# A nanobody interface on a DUF1659 protein

The surface covered by the nanobody combines a largely hydrophobic helical face, neighbouring strands and loops carrying histidines and acidic residues. It belongs to a DUF1659 domain-containing protein from Lentilactobacillus, of which the sequence here may represent one domain. All structures and all effects on binding are computational predictions, not measurements.

Target sequence: MSNRAWMKSNVTYTFVGEGHEKGVKHSFAHIAQNVSADQIVDFAGVLKELTGDRVIDATIATTDHVGVE

Starting nanobody (VHH): QVQLVESGGGLVQAGDSLRVSCAGSGFTSVPEIMGWFRQAPGKEREFVASIFDDGSTRYADSVRGRFTISRDNAESMMYLQMNSLKPEDTAVYYCAAIAQVYDESGDPYYGLYWGQGTQVTVSS

Computed backbone of the complex, before any changes:
């Protein structure tokens, strides 16, 4: 019986372009637990196309719930 | 279902201004990113401007200083104010958005959505 369970994941991309040459971050909530690196890279391509920026980094944050009783 | 509908296109003369609008519906939350693209006859679609939900903006070099993108999240609207128009700005203008929607199982996913386009023609 596991007392640790996945709750949510988000991905944060770093955008670089004119006016934000040092980079700015934007997070996308509610991504799938098992998101692959390929899916993250593919979405970065969509972000580059839609924004006109470079997308130079992606980080994934995962939150688990832990039952303490 | 997600819909994006552009309006406000028309025929204007060089040097004129024109404002095009994009009305969005069917999203479960405010689109994280919206943008404008354009396609002239015989050319590939090109980026014009984009705006994030926090109001930050990006512009193609060819329009910087002449065009202003804005959005009204409460009304689900995006605008492109086009000043000092040139014949080279003649194109079909498309709005696009990245937003989260839910599938039949209630699982959220992000998608890229496009409008049908509005024609802007700038005569010399």
């Amino acid at each position: 019986m596991s007392n640790r369970a996945w709750m949510k994941s988000n991905v944060t991309y770093t955008f670089v372009g004119e006016g934000h040459e040092k980079g700015v971050k934007h997070s996308f909530a509610h991504i799938a637990q098992n998101v692959s690196a390929d899916q993250i890279v593919d979405f970065a391509g969509v972000l580059k196309e839609l924004t006109g920026d470079r997308v130079i980094d992606a980080t994934i944050a995962t939150t688990d719930h832990v039952g303490v009783e | 279902q997600v819909q994006l509908v552009e309006s406000g296109g028309g025929l204007v003369q060089a040097g004129d201004s024109l404002r095009v609008s994009c009305a969005g519906s069917g999203f479960t939350s405010v689109p994280e990113i919206m943008g404008w693209f354009r396609q002239a006859p015989g050319k590939e679609r090109e980026f014009v401007a984009s705006i994030f939900d926090d109001g930050s903006t990006r512009y193609a070099d060819s329009v910087r200083g002449r065009f202003t993108i804005s959005r009204d999240n409460a009304e689900s609207m995006m605008y492109l104010q086009m000043n000092s128009l040139k014949p080279e700005d003649t194109a079909v203008y498309y709005c696009a958005a990245i937003a989260q929607v839910y599938d039949e199982s209630g699982d959220p996913y992000y998608g890229l959505y496009w409008g049908q386009g509005t024609q802007v023609t700038v005569s010399s």

Residues are numbered sequentially along each chain, not by an antibody scheme. At the outset, binder Ile33, Phe37, Phe47, Ile98 and Leu112 surround Leu50 on the target helix. CDR2 faces target Phe15, His20, His26, Thr51 and Asp53, while CDR3 extends along target Phe28, Ala29 and His30. Each round mutates the current lead, initially the starting nanobody, and is compared with it.

## The helical face and the Phe28 strand

Round 1 introduces Y110W in CDR3, and predicted affinity falls. Binder Tyr110 lies against target Phe28 and Phe43 and hydrogen-bonds to the Ala29 backbone. Tryptophan preserves these interactions and also packs against Ala29 and Ile31. The broader contact does not explain the decline, and tyrosine stays.

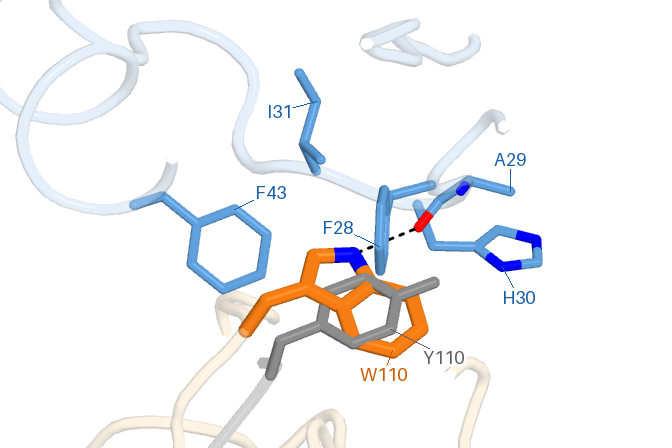
Y110W beside target Phe28, Ala29, His30, Ile31 and Phe43, with the old side chain in gray, the new one in orange and target residues in blue. Only one of the repeated predictions is pictured each time, with dashes for its possible hydrogen bonds; only those that persist from model to model count as bonds in the text.

With I33L in CDR1, round 2 yields what is expected to be a stronger binder. Both isomers touch target Leu50 and Thr51, but their surroundings differ. Binder Ser50 leaves Thr51 and moves its hydrogen bond to the target Leu50 backbone, binder Ser56 gains a bond to target His26, and binder Ile98 loses contact with target Val46. Moving the side-chain branch away from the backbone may let the nanobody settle better against the helix. This variant becomes the current lead.

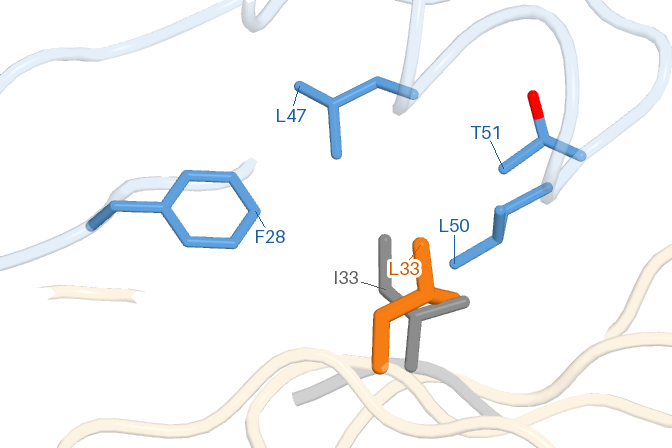
I33L with target Phe28, Leu47, Leu50 and Thr51.

The CDR3 pair I98M/L112I scores below the current lead in round 3. Methionine retains the contacts of Ile98 with target Phe43 and Leu50 and extends to Phe28 and Leu47, while position 112 trades target Leu50 for Val46. Binder Gln100 gains packing on target His30 but loses its hydrogen bond to the Ala29 backbone. The losses may outweigh the added hydrophobic contact, although neither mutation can be blamed individually. Both are dropped.

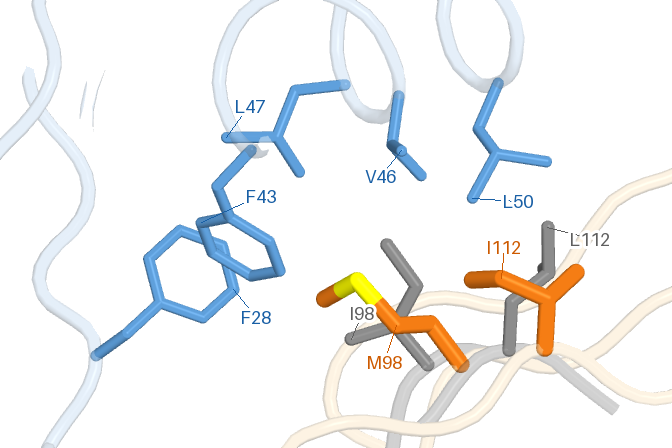
I98M/L112I among target Phe28, Phe43, Val46, Leu47 and Leu50.

Round 4 combines E32K/Y110W, and predicted affinity rises. In CDR1, Glu32 only rests against target Phe28, whereas lysine also hydrogen-bonds to the Ser27 backbone, plausibly donating to a carbonyl as glutamate cannot. Binder Trp110 keeps Phe28 and the Ala29 backbone bond but gives up Phe43, and the bond from binder Ser56 to target His26 disappears. Because Y110W alone was unfavorable, lysine is a plausible source of the gain, but that earlier test preceded I33L and does not settle the matter. Both mutations are carried forward.

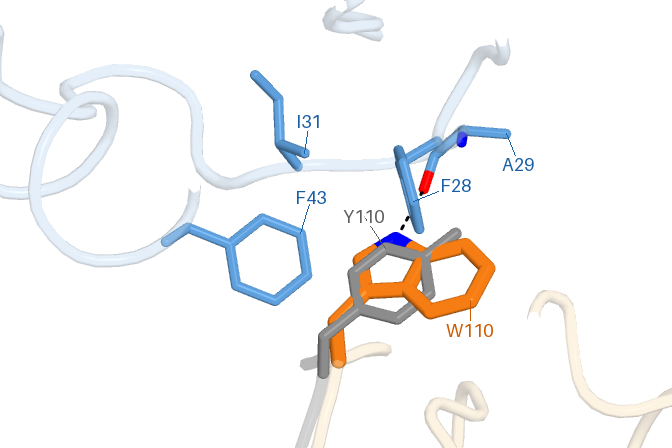
The Y110W mutation of round 4, with target Phe28, Ala29, Ile31 and Phe43.

## CDR2 and the adjoining hydrophobic contacts

S50F, in round 5, is predicted to be strongly deleterious. The small CDR2 serine hydrogen-bonds to the backbone of target Leu50, and with phenylalanine in its place no reliable binding arrangement emerges. A bulky ring without a hydroxyl probably cannot be accommodated so close to the helix. Serine is retained.

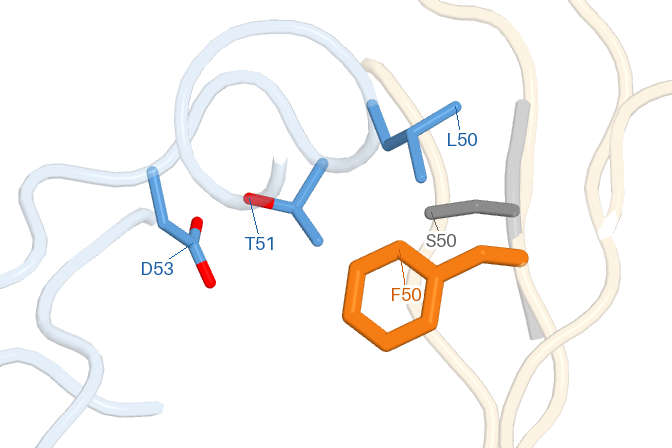
S50F near target Leu50, Thr51 and Asp53.

Predicted affinity is also much lower for L33M/I98L in round 6. Binder Met33 touches target Leu50 and Thr51, as leucine does, and binder Leu98 adds Phe28 to the existing contacts with Phe43 and Leu50. The only recognizable loss is a hydrogen bond that binder Gln100 makes to the target His30 backbone in the current lead. These modest differences scarcely account for so large a decline, and the pair is discarded.

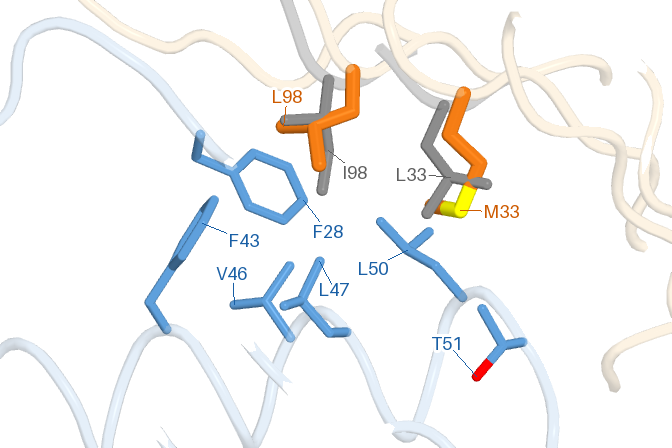
L33M/I98L with target Phe28, Phe43, Val46, Leu47, Leu50 and Thr51.

Round 7 adds a hydroxyl to CDR2 through F52Y, and the variant scores far below the current lead. Binder Phe52 packs against target Phe15, His26 and Thr51. Tyrosine loses Phe15 and forms no compensating hydrogen bond, while binder Arg58 comes away from Thr51. The ring tip appears to need a nonpolar fit, which the hydroxyl may disturb. Phenylalanine remains.

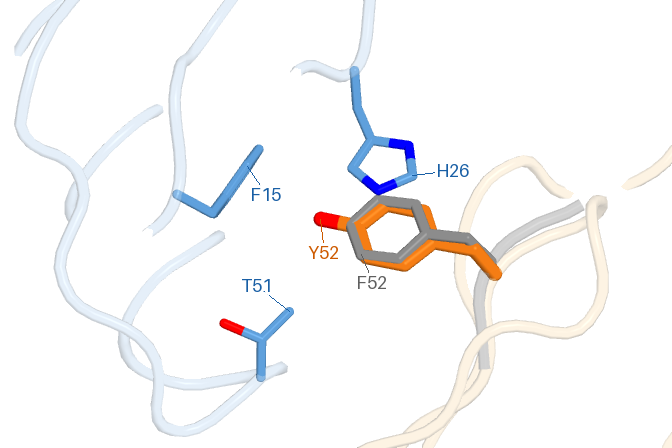
F52Y against target Phe15, His26 and Thr51.

In round 8, S56L/L112Y is expected to be a much weaker binder. Binder Ser56 only grazes target His26, and leucine instead meets Val24. Tyrosine at binder position 112 shifts from target Leu50 to Val46, as isoleucine did. Hydrogen bonds from binder Arg58 to target His20 and from binder Gln100 to the target His30 backbone are lost. The larger side chains may displace both loops, but their effects cannot be separated, and neither is kept.

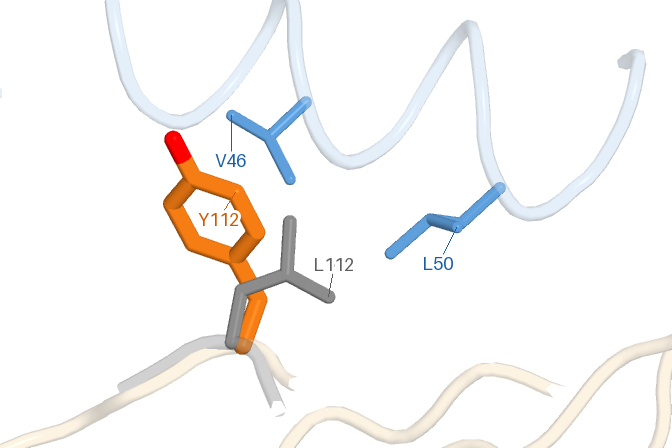
The L112Y mutation of round 8, with target Val46 and Leu50.

Predicted affinity falls sharply with S56Y/W110F in round 9. Binder Tyr56 packs against target His20, Val24 and His26 and hydrogen-bonds to His20. Binder Arg58 loses its own His20 bond and its contact with Thr51, bonding instead to the target Glu18 backbone. Binder Phe110 touches target Phe28, Ala29, Ile31 and Phe43 but lacks the Ala29 backbone bond, having no side-chain donor. Extra packing seems a poor exchange for the disrupted polar contacts, whichever mutation matters more. The current lead is unchanged.

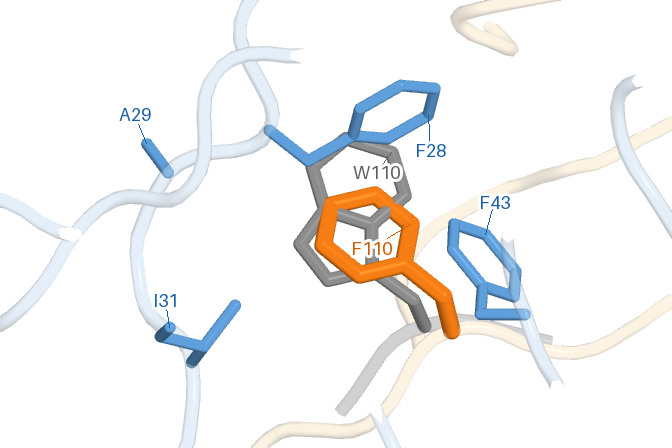
The W110F mutation of round 9, with target Phe28, Ala29, Ile31 and Phe43.

## The His30 loop and the end of the helix

P108V in CDR3 is predicted to be roughly neutral in round 10. Valine rests against target His30 just as proline does, although binder Gln100 loses its bond to the His30 backbone. The position apparently accepts either compact nonpolar residue, and that bond seems dispensable, making it an unlikely sole cause of the declines in rounds 6 and 8. With no clear gain, proline stays.

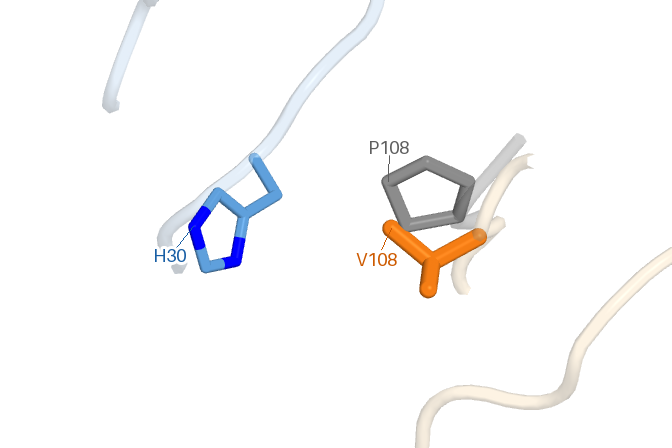
P108V beside target His30.

Round 11 tests L33Q/L112M, which scores far below the current lead. Both binder leucines normally touch target Leu50, with Leu33 also reaching Thr51, but the variant cannot be placed on the target with confidence. Burying a polar amide in this hydrophobic cluster could be costly, though methionine may contribute too. Both leucines are retained.

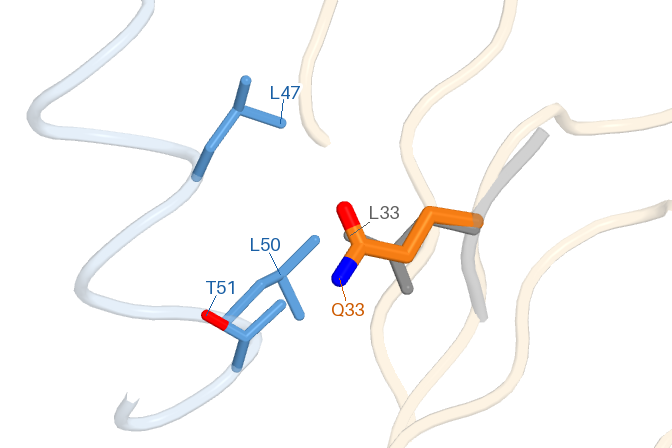
The L33Q mutation of round 11, with target Leu47, Leu50 and Thr51.

The single mutation L33F, in round 12, gives a much lower predicted affinity. The ring still touches target Leu50 and Thr51, but binder framework residue Phe47 loses Leu50, Thr51 and Gly52. Binder Arg58 gains a bond to the Thr51 backbone and binder Trp114 reaches Leu50, evidently without compensating. Phenylalanine may wedge the framework away from the helix, suggesting that position 33 depends on shape as well as hydrophobicity. It is not adopted.

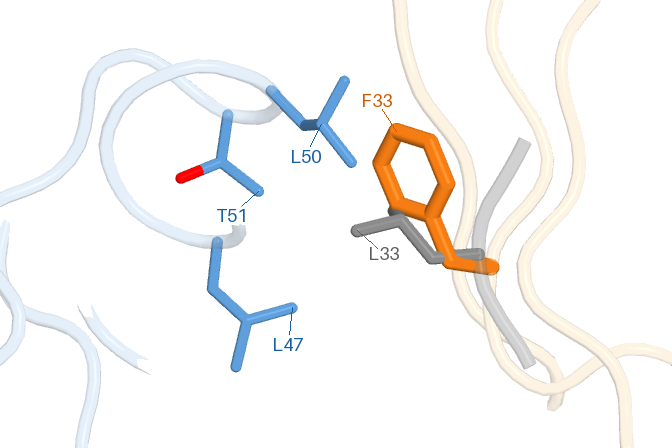
L33F against target Leu47, Leu50 and Thr51.

S50W/P108S is predicted to be strongly deleterious in round 13. The mutations replace the binder serine bonded to the target Leu50 backbone and the proline resting on target His30, and no dependable model of the complex results. By analogy with S50F, tryptophan is the likelier cause, but P108S is not tested alone. Neither is carried forward.

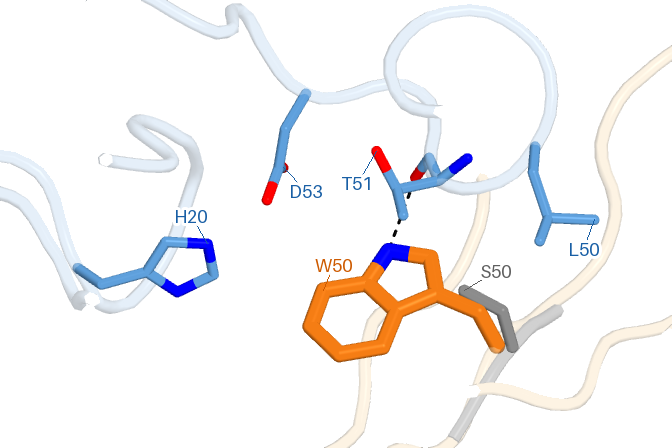
The S50W mutation of round 13, with target His20, Leu50, Thr51 and Asp53.

Round 14 makes the smaller substitution S50V, and predicted affinity again falls steeply. Valine packs against target Thr51 but cannot reproduce serine's bond to the Leu50 backbone. Binder Leu33 and Arg58 both lose Thr51, while binder Lys32 and Trp114 pick up target His26 and Leu50, respectively. Together with the aromatic variants, this suggests that the site needs a very small side chain, a hydroxyl, or both. Serine stays.

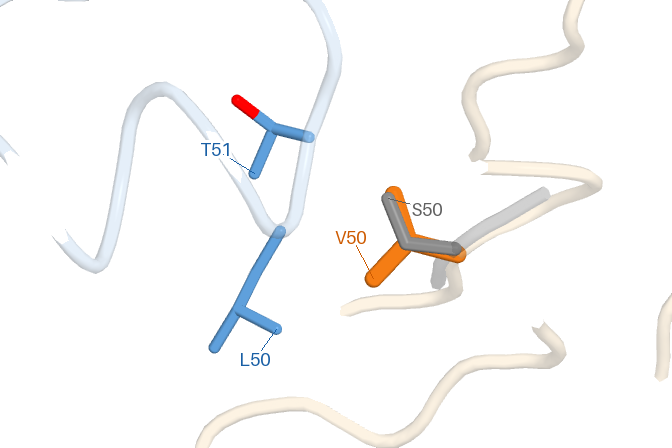
S50V next to target Leu50 and Thr51.

## The strand at His26

With S56D in round 15, the nanobody is expected to be a stronger binder. Where serine makes only glancing contact with target His26, aspartate packs against it and forms a hydrogen bond. Binder Lys32 also reaches His26, while binder Leu33 loses target Thr51. A short carboxylate is a good acceptor for a histidine NH and, unlike the bulkier residues in rounds 8 and 9, is accommodated with the bond from binder Arg58 to target His20 intact. This variant becomes the current lead.

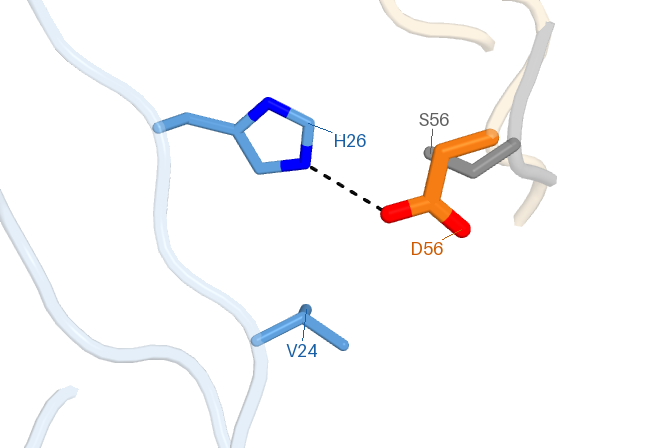
S56D with target Val24 and His26.

Predicted affinity is lower with K32T in round 16. Binder Lys32 lies along target His26 and Phe28 and bonds to the Ser27 backbone. Threonine keeps only Phe28, although binder Leu33 regains target Thr51. It is probably too short to span the strand, which supports a contribution from lysine in round 4. Lysine is retained.

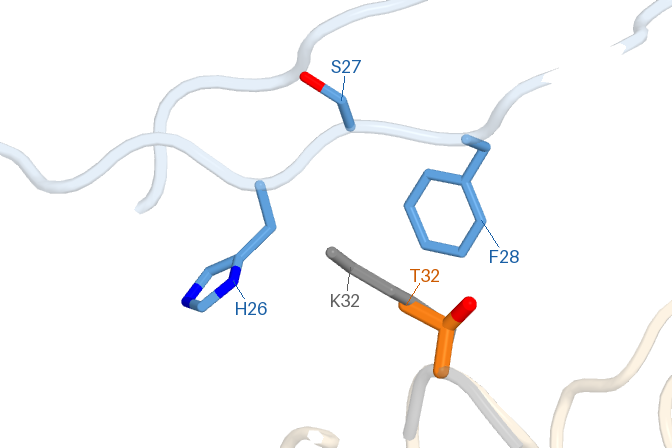
K32T beside target His26, Ser27 and Phe28.

## The assembled interface

The best design is that of round 15, carrying E32K/I33L/S56D/Y110W. It scores far above the starting nanobody, and its interface is modelled with confidence.

Final nanobody: QVQLVESGGGLVQAGDSLRVSCAGSGFTSVPKLMGWFRQAPGKEREFVASIFDDGDTRYADSVRGRFTISRDNAESMMYLQMNSLKPEDTAVYYCAAIAQVYDESGDPYWGLYWGQGTQVTVSS

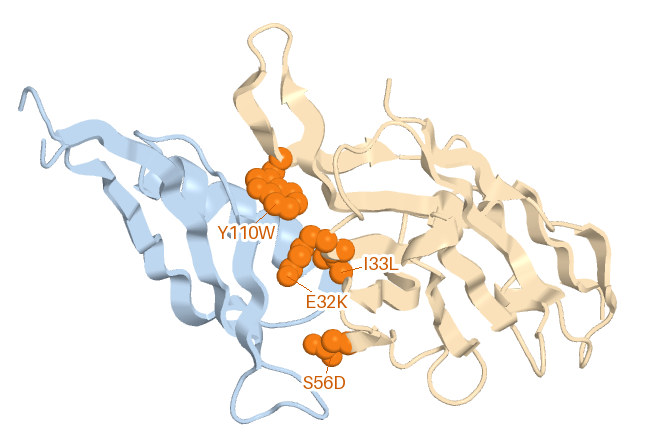
The whole final complex, with the target in pale blue, the binder in pale orange and side chains that differ from the start as orange spheres.

## What the target asks of a binder

The predictions favor a closely fitted hydrophobic cluster around target Leu50, formed by binder Leu33, Phe37, Phe47, Ile98 and Leu112. Leucine is the best residue tried at position 33, and changes at 98 and 112, tested only in pairs of mutations, bring no benefit. Beside this cluster, the models prefer a small serine at binder position 50, bonded to the target backbone, and an unsubstituted phenylalanine at 52 against target Phe15.

Along the strand and its loop, the predictions favor well-placed hydrogen bonds: binder Asp56 to target His26, the long Lys32 to the Ser27 backbone, and an aromatic donor at 110 to the Ala29 backbone. Tryptophan is not shown to be better than tyrosine there. Binder position 108 tolerates proline or valine. Binder Arg58, which engages target His20 and forms a salt bridge with Asp53, appears worth preserving, although it is never mutated directly.

The computed outcomes argue against enlarging binder Ser50, adding a hydroxyl at 52, placing an aromatic ring at 33 or shortening Lys32. Less certainly, they discourage a polar residue at 33 and bulk at 56. Additional contact alone is a poor guide on this surface, where the favored side chains generally fit without displacing their neighbours.